Side-chain swaps in a minibinder against a ChrR-like cupin domain-containing protein

The target is a ChrR-like cupin domain-containing protein, with the sequence: MPVTKEHREFHAIAMSGDGWQLPEGYKPGGGVDEKILSGSLDPEQRQGSRTRLLRFQPGVFTTKPFVHDYWEEVFLLEGDLTVGNDEEGNGGEAFVAPTYACRPPGVYHGPFKSEGGCLLLEIHYYDPA

The starting design is a 66-residue minibinder: QLFFSFRSYYGGSKEEMREQYLEMKAMYEREIAKAIASGGDPEEIQQLISELKQIERIHEYMMAAQ

Computed backbone of the complex, before any changes:
């Protein structure tokens, strides 16, 4: 995929069907999906930028933390998100929309849980050379 | 049990990053060993191994940077 973003004006975003897919690092059928709004990453060259929606179904939780070598900015648009639950989905600190996180490369984060379901806007990018 | 805490979220020292990496590596190694011992799906086991390798590459890159 190209590492640049195409110009795209305001348009309706379908919340079901086309473009909703399993994100990398999540279990199939685990209740998390993504829709890429623009751009792409090239992890081999450590180049590019990507903007996506990430969605948790109600009651979903993950069990392992995440780490990336790119910047990640996250805005909780809708619903609730708990950070730092254990492997059984217990504990952690709960947030409700709106909230925001900015993660430099190499920062470990998660796991995550959403009791009511949530929608996140995420922006991923590598530093410019 | 996951040791990962909210306060480590913003920790920036190489020592702290190393501790988080070792904890995450241990989580993956336990999960892989359990899956092998129970006769788990080979594709799922291979996916876990691949994910751990990716985490190792990221860790090595971050340690070498600066």
């Amino acid at each position: 995929m190209p590492v640049t973003k195409e110009h795209r004006e305001f348009h309706a975003i379908a919340m079901s069907g086309d473009g909703w897919q399993l994100p990398e690092g999540y279990k199939p059928g685990g209740g998390v999906d993504e829709k890429i709004l623009s751009g792409s990453l090239d992890p081999e060259q450590r180049q590019g930028s990507r903007t996506r929606l990430l969605r948790f179904q109600p009651g979903v939780f993950t069990t392992k933390p995440f780490v990336h070598d790119y910047w990640e900015e996250v805005f909780l648009l809708e619903g609730d998100l708990t950070v730092g639950n254990d492997e059984e989905g217990n504990g952690g600190e709960a947030f409700v929309a709106p909230t925001y996180a900015c993660r430099p490369p190499g920062v470990y984060h998660g796991p995550f849980k959403s009791e009511g379901g949530c929608l996140l806007l995420e922006i991923h990018y590598y530093d410019p050379a | 049990q996951l040791f990962f805490s909210f306060r480590s979220y913003y920790g920036g020292s190489k020592e702290e990053m190393r501790e988080q990496y070792l904890e995450m590596k241990a989580m993956y190694e336990r999960e892989i060993a359990k899956a092998i011992a129970s006769g788990g799906d080979p594709e799922e086991i291979q996916q876990l191994i691949s994910e751990l390798k990716q985490i190792e590459r990221i860790h090595e890159y971050m340690m070498a940077a600066q």

All structures here are computed, and every effect on binding is judged from those predicted complexes rather than measured.

Step 1 makes the swap M62L in helix 2 of the binder, and predicted binding is essentially unchanged. Leucine rests against the target's P105 and G106 just as methionine does, which suggests that either medium-sized nonpolar side chain can cover this piece of loop. Elsewhere, binder E31 gains a salt bridge to target K27 and binder Y61 reaches target D69, while binder I58 lets go of target V67. The starting sequence remains the working design.

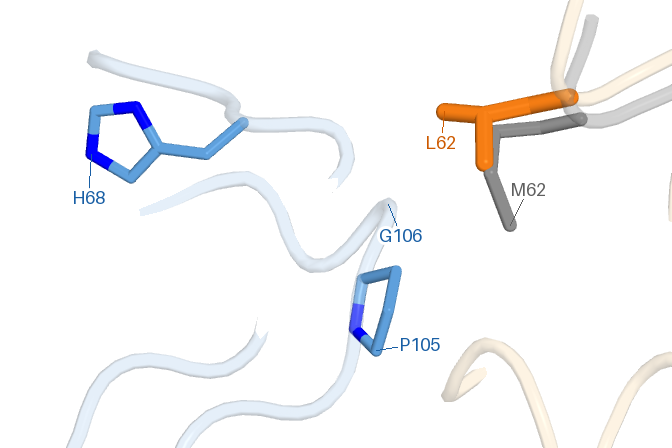
M62L beside target H68, P105 and G106, with the old side chain in gray, the new one in orange and target residues in blue. These views use one predicted model apiece and draw its polar contacts as dashes; the text goes by what most predictions agree on, which may be fewer bonds.

In step 2, F4Y, in the binder's N-terminal loop, is predicted to be neutral. F4 lies against target P65 and Y108, whereas the tyrosine finds no lasting partner and the binder shifts on the target. Losing these contacts at no evident cost suggests that they are dispensable. The swap is not kept.

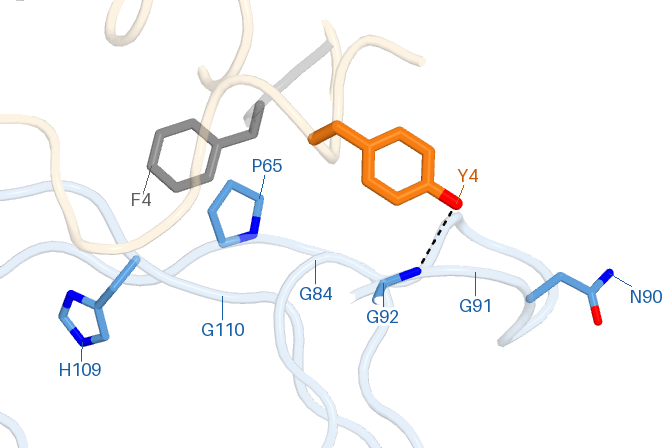
F4Y with target P65, G84, N90, G91, G92, H109 and G110.

Step 3 tries L2Y near the start of the same loop, with no appreciable effect on predicted binding. Neither side chain holds a contact with the target, so the added ring has nothing to work on. L2 stays.

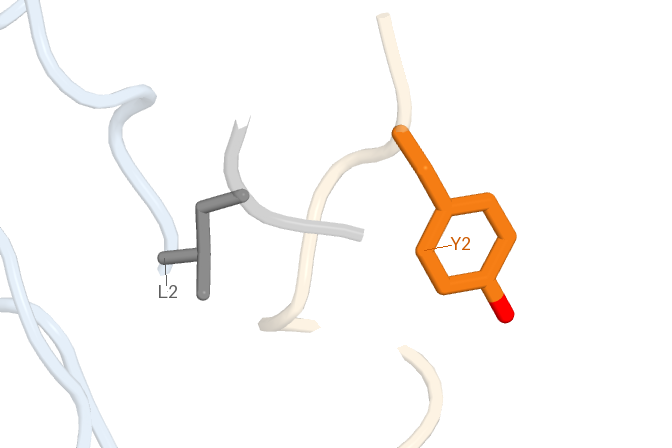
L2Y, with the old binder laid onto the new pose and no target residue near enough to draw.

Step 4 combines F6L and Y9L in the loop with Y28W in helix 1, and the variant is expected to be a weaker binder. Binder F6 grazes target E93, and binder Y9 grazes target V83 and V107; the leucines keep none of this. The larger W28 adds target P65 to the existing contact with target K64, but the binder moves. Its E31 loses a salt bridge to K64 and sits near the like-charged target E87, while its I55 and I58 lose target V67 and D69, respectively. These losses may outweigh the gain, though no single swap can be blamed, and all are discarded.

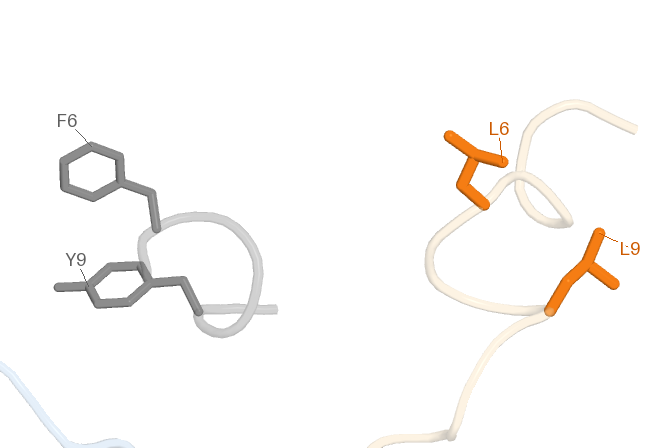
Y9L and F6L, with the old binder laid onto the new pose and no target residue close enough to show.

With I58K in step 5, predicted binding is sharply reduced. The binder's I58, in helix 2, lies along target V67, H68 and D69, and with lysine there the complex can no longer be modelled with confidence. Although lysine might seem a good partner for D69, the site probably needs a compact nonpolar group that can be shielded from water without penalty. I58 is retained.

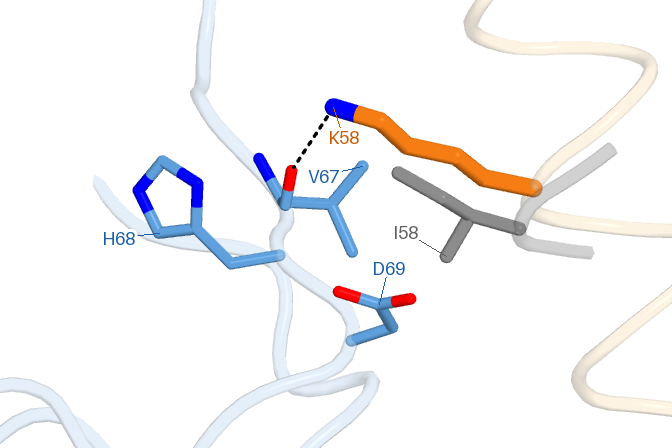
I58K next to target V67, H68 and D69.

Step 6 introduces F6Y, M27I and Y28R, a set predicted to be deleterious. Y6 loses the faint touch of F6 on target E93. In helix 1, the shorter, branched I27 gives up the reach of methionine to target K64, P65 and E87. R28 still lies against K64 but brings a positive charge next to it. The binder settles differently, with its E31 now packing against K64. Lost packing and charge repulsion are both plausible causes that cannot be separated here, and the set is dropped.

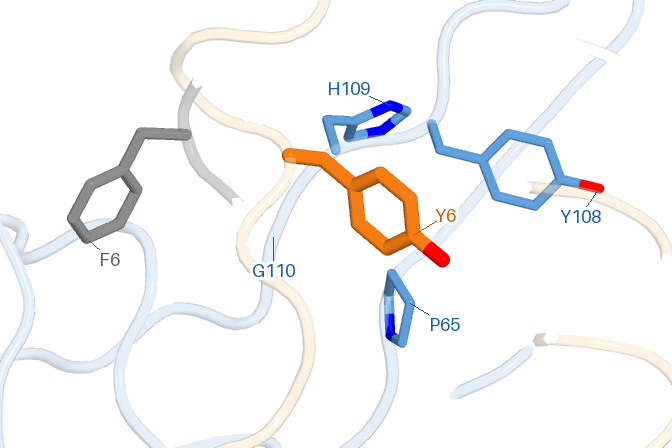
F6Y with target P65, Y108, H109 and G110, the old binder laid onto the new pose.

In step 7, Y21I in helix 1 gives what is expected to be a much weaker binder. Y21 only brushes target Y108, yet the isoleucine variant has no reliable predicted placement. So light a contact does not explain the loss; the tyrosine may help to organize the binder itself. It stays in the working design.

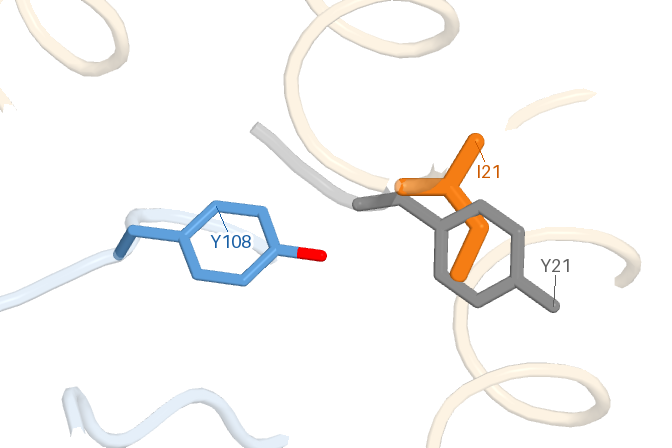
Y21I near target Y108.

Step 8, S50K in helix 2, leaves predicted binding about where it was. Neither serine nor lysine engages the target, so the new charge presumably faces solvent. The swap is not adopted.

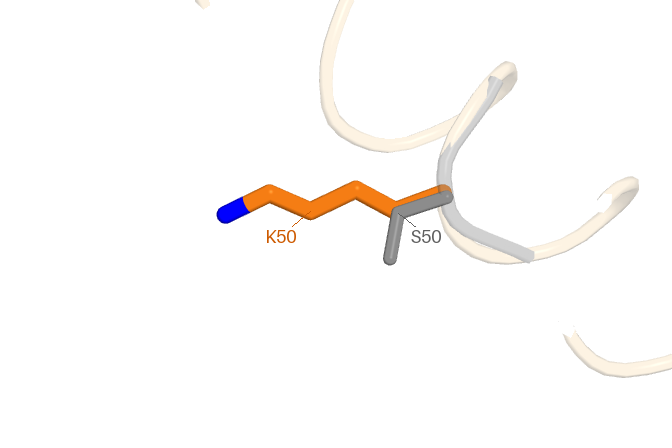
S50K, with no target residue close enough to draw.

Step 9 changes helix 1 with Q20S, Y21E and M24A, and predicted binding is reduced. The changed positions keep their target partners: S20 meets Y108, E21 still skims it, and A24 meets both P65 and Y108. The binder shifts, however, so that its F6 reaches Y108 and its Y28 packs against P65 and hydrogen-bonds to that residue's backbone. In exchange, binder M27 and E31 lose their hold on target K64, and binder I55 leaves target V67. Removing so much bulk from one helix may reseat it less favorably, but the individual effects are unresolved. The working design stands.

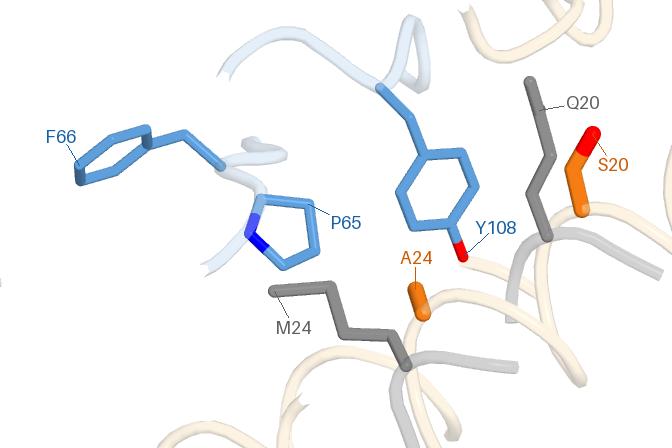
M24A and Q20S with target P65, F66 and Y108.

Y9N, the loop swap of step 10, is predicted to be strongly deleterious. Binder Y9 has only glancing contact with target V83 and V107, but with asparagine no dependable complex emerges. A small polar amide is a poor match for valines, and the leucine variant of step 4 did still find a pose, so nonpolar bulk may matter here, perhaps partly by shaping the loop. Y9 is kept.

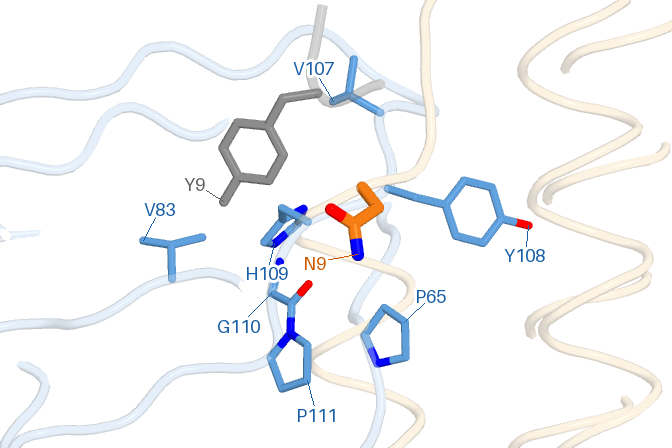
Y9N, laid onto the earlier design's pose, with target P65, V83, V107, Y108, H109, G110 and P111.

Step 11 joins Y9H, M27K and I58D, and the result is expected to bind far more weakly. The prediction cannot place this binder with confidence. Each swap makes a contact more polar: H9 replaces the ring near target V83 and V107, K27 puts a positive charge where methionine met target K64, and D58 puts a negative one where isoleucine met target D69. The outcome agrees with steps 5 and 10 without singling out a cause, and nothing is carried forward.

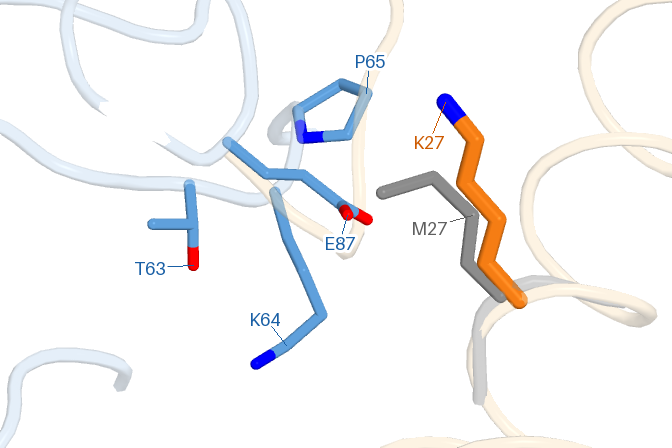
M27K, laid onto the earlier design's pose, with target T63, K64, P65 and E87.

For F4K, Y28H and M62R in step 12, predicted binding falls steeply. In the working design, F4 covers target P65 and Y108, Y28 lies against target K64, and M62 covers target P105 and G106; the variant yields no trustworthy arrangement. Positions 4 and 62 each tolerated a conservative change, so placing charges on these largely nonpolar patches may be the problem, although H28 could contribute too. The set is rejected.

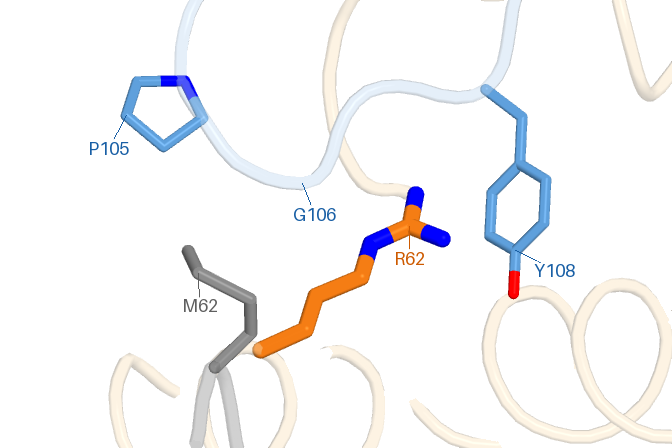
M62R with target P105, G106 and Y108.

Step 13 tests M24Y in helix 1, which is predicted to be deleterious. Tyrosine contacts target P65 and Y108 as methionine does, but binder M27 no longer packs against target K64 and binder E31 loses its salt bridge to it. The rigid ring may be too bulky for this spot, holding the next turns of the helix away from the lysine. M24 remains for the next step.

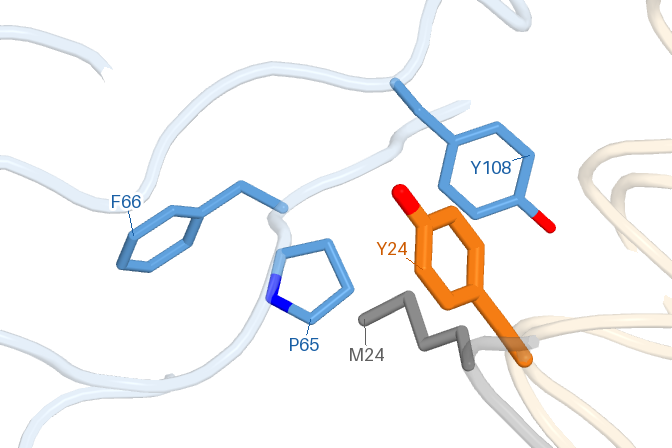
M24Y against target P65, F66 and Y108.

After Y28M in step 14, the design is expected to be a weaker binder. The binder's tyrosine lies against target K64, and methionine fails to maintain that contact. A flat ring is a good surface for the long hydrocarbon stem of lysine. Since the variants carrying tryptophan, arginine or histidine here also lost ground, albeit alongside other swaps, the particular fit of tyrosine may matter. Y28 is retained.

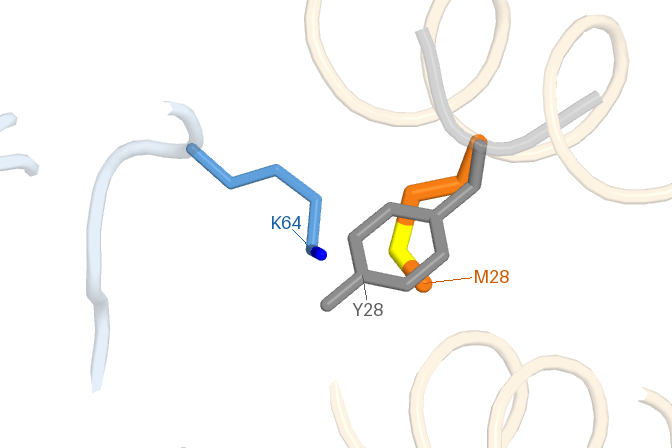
Y28M beside target K64.

Step 15 makes Q20S on its own, and predicted binding is greatly improved. Serine keeps the contact that glutamine had with target Y108, while the binder shifts. Its F6 now packs against target P65, N85 and D86, and its M27 leaves P65. The shorter side chain probably lets the binder settle around Y108 in a way that brings its N-terminal loop onto the target. Because Q20S was also present in step 9, the loss there points to Y21E, M24A or their interplay with the serine. This variant becomes the working design.

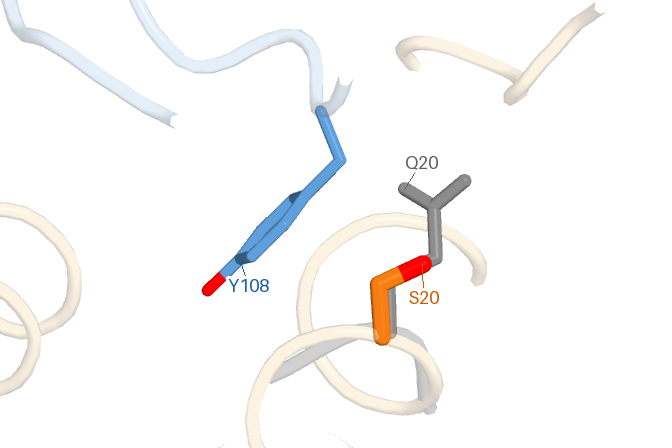
Q20S next to target Y108.

In step 16, R7G in the loop reduces predicted binding relative to the new working design. Binder R7 only skims target G84 and G110, and glycine makes no lasting contact. The effect spreads to its neighbors: binder F4 loses target P65 and binder F6 loses target N85 and D86, although binder M27 returns to P65. The flexibility of glycine may loosen the loop that presents the aromatic rings. R7 stays.

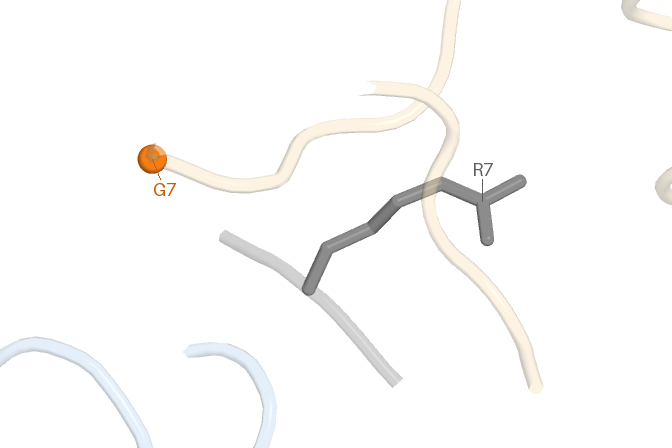
R7G, with the old binder laid onto the new pose and no target residue near enough to show.

Step 17 brings M17I, M24V and E31D into helix 1, and together they are predicted to be beneficial. Each keeps its target partners: I17 rests on G106, V24 on P65 and Y108, and D31 forms the salt bridge to K64 while remaining near the like-charged E87. The gains appear elsewhere, as binder Y10 reaches P65, Y21 packs properly against Y108 and M27 meets E87, though F6 leaves P65. Shorter, less flexible side chains may allow a closer fit, but the credit belongs to the set. All three enter the working design.

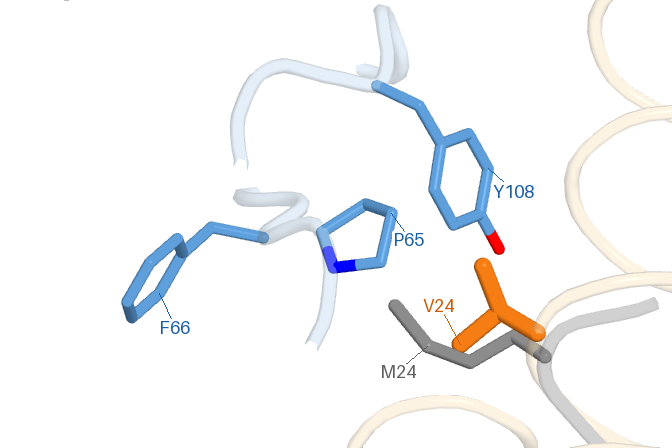
M24V with target P65, F66 and Y108.

Step 18 alters the loop with S5D, F6L and R7G, giving what is expected to be a weaker binder. Position 5 is clear of the target before and after. L6 loses the packing of F6 against target N85, D86, E87 and P111, and G7 loses the light touch of R7 on target G84 and G110. As the binder shifts, its S8 leaves target V83 and E93 and its Y10 leaves target P65. R7G was already deleterious alone, and the missing ring may add to that. The set is not kept.

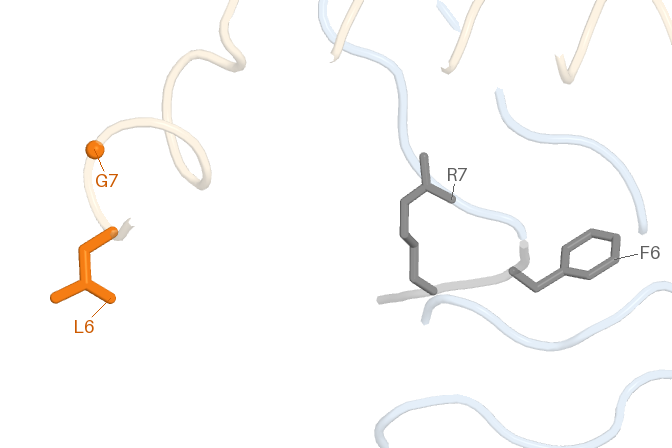
F6L and R7G, with the old binder laid onto the new pose and no target residue close enough to draw.

Step 19 applies S5D alone, and predicted binding is about the same. Neither serine nor aspartate holds a target contact, which suggests that the loss in step 18 comes from the other swaps. S5 is retained.

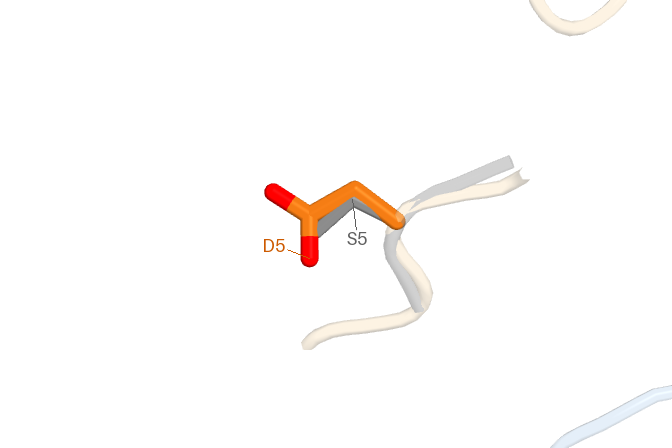
S5D, with no target residue near enough to show.

The best design overall comes from step 17 and carries M17I, Q20S, M24V and E31D. Its interface is modelled with confidence, and it is expected to be a much stronger binder than the starting design. Its sequence is: QLFFSFRSYYGGSKEEIRESYLEVKAMYERDIAKAIASGGDPEEIQQLISELKQIERIHEYMMAAQ

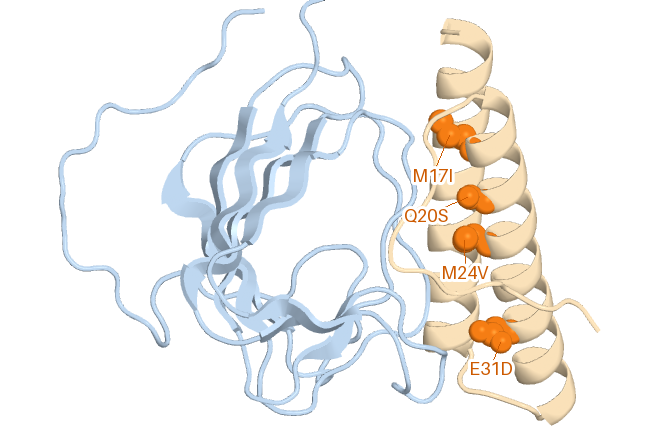
The whole final complex, with the target in pale blue, the binder in pale orange and the side chains that differ from the start as orange spheres.

For this target, the predictions favor close packing on a surface made mostly of loops. Around target P65 and Y108, they favor a small residue at binder position 20, a modest nonpolar one such as valine at 24, and tyrosine at 21, with I17 covering target G106. Target K64 is met by binder M27, Y28 and an acidic residue at 31, while binder R30 forms a salt bridge with target E87. In helix 2, nonpolar I55 and I58 cover the target stretch from V67 to D69, Y61 meets target R46, and methionine or leucine at 62 covers target P105 and G106.

The predictions also favor keeping binder residues 6 to 10 intact. F6 lies on target N85 to E87 and P111, S8 hydrogen-bonds to target E93, and Y10 packs against target P65 and Y108 to G110, with a hydrogen bond to the G110 backbone. R7 and Y9 matter more than their light contacts suggest. The changes to avoid are charge at binder position 58, tyrosine at 24, glycine at 7, a small polar residue at 9, and replacement of Y21 or Y28, whereas the swaps tried at positions 2, 5 and 50, away from the target, make little predicted difference.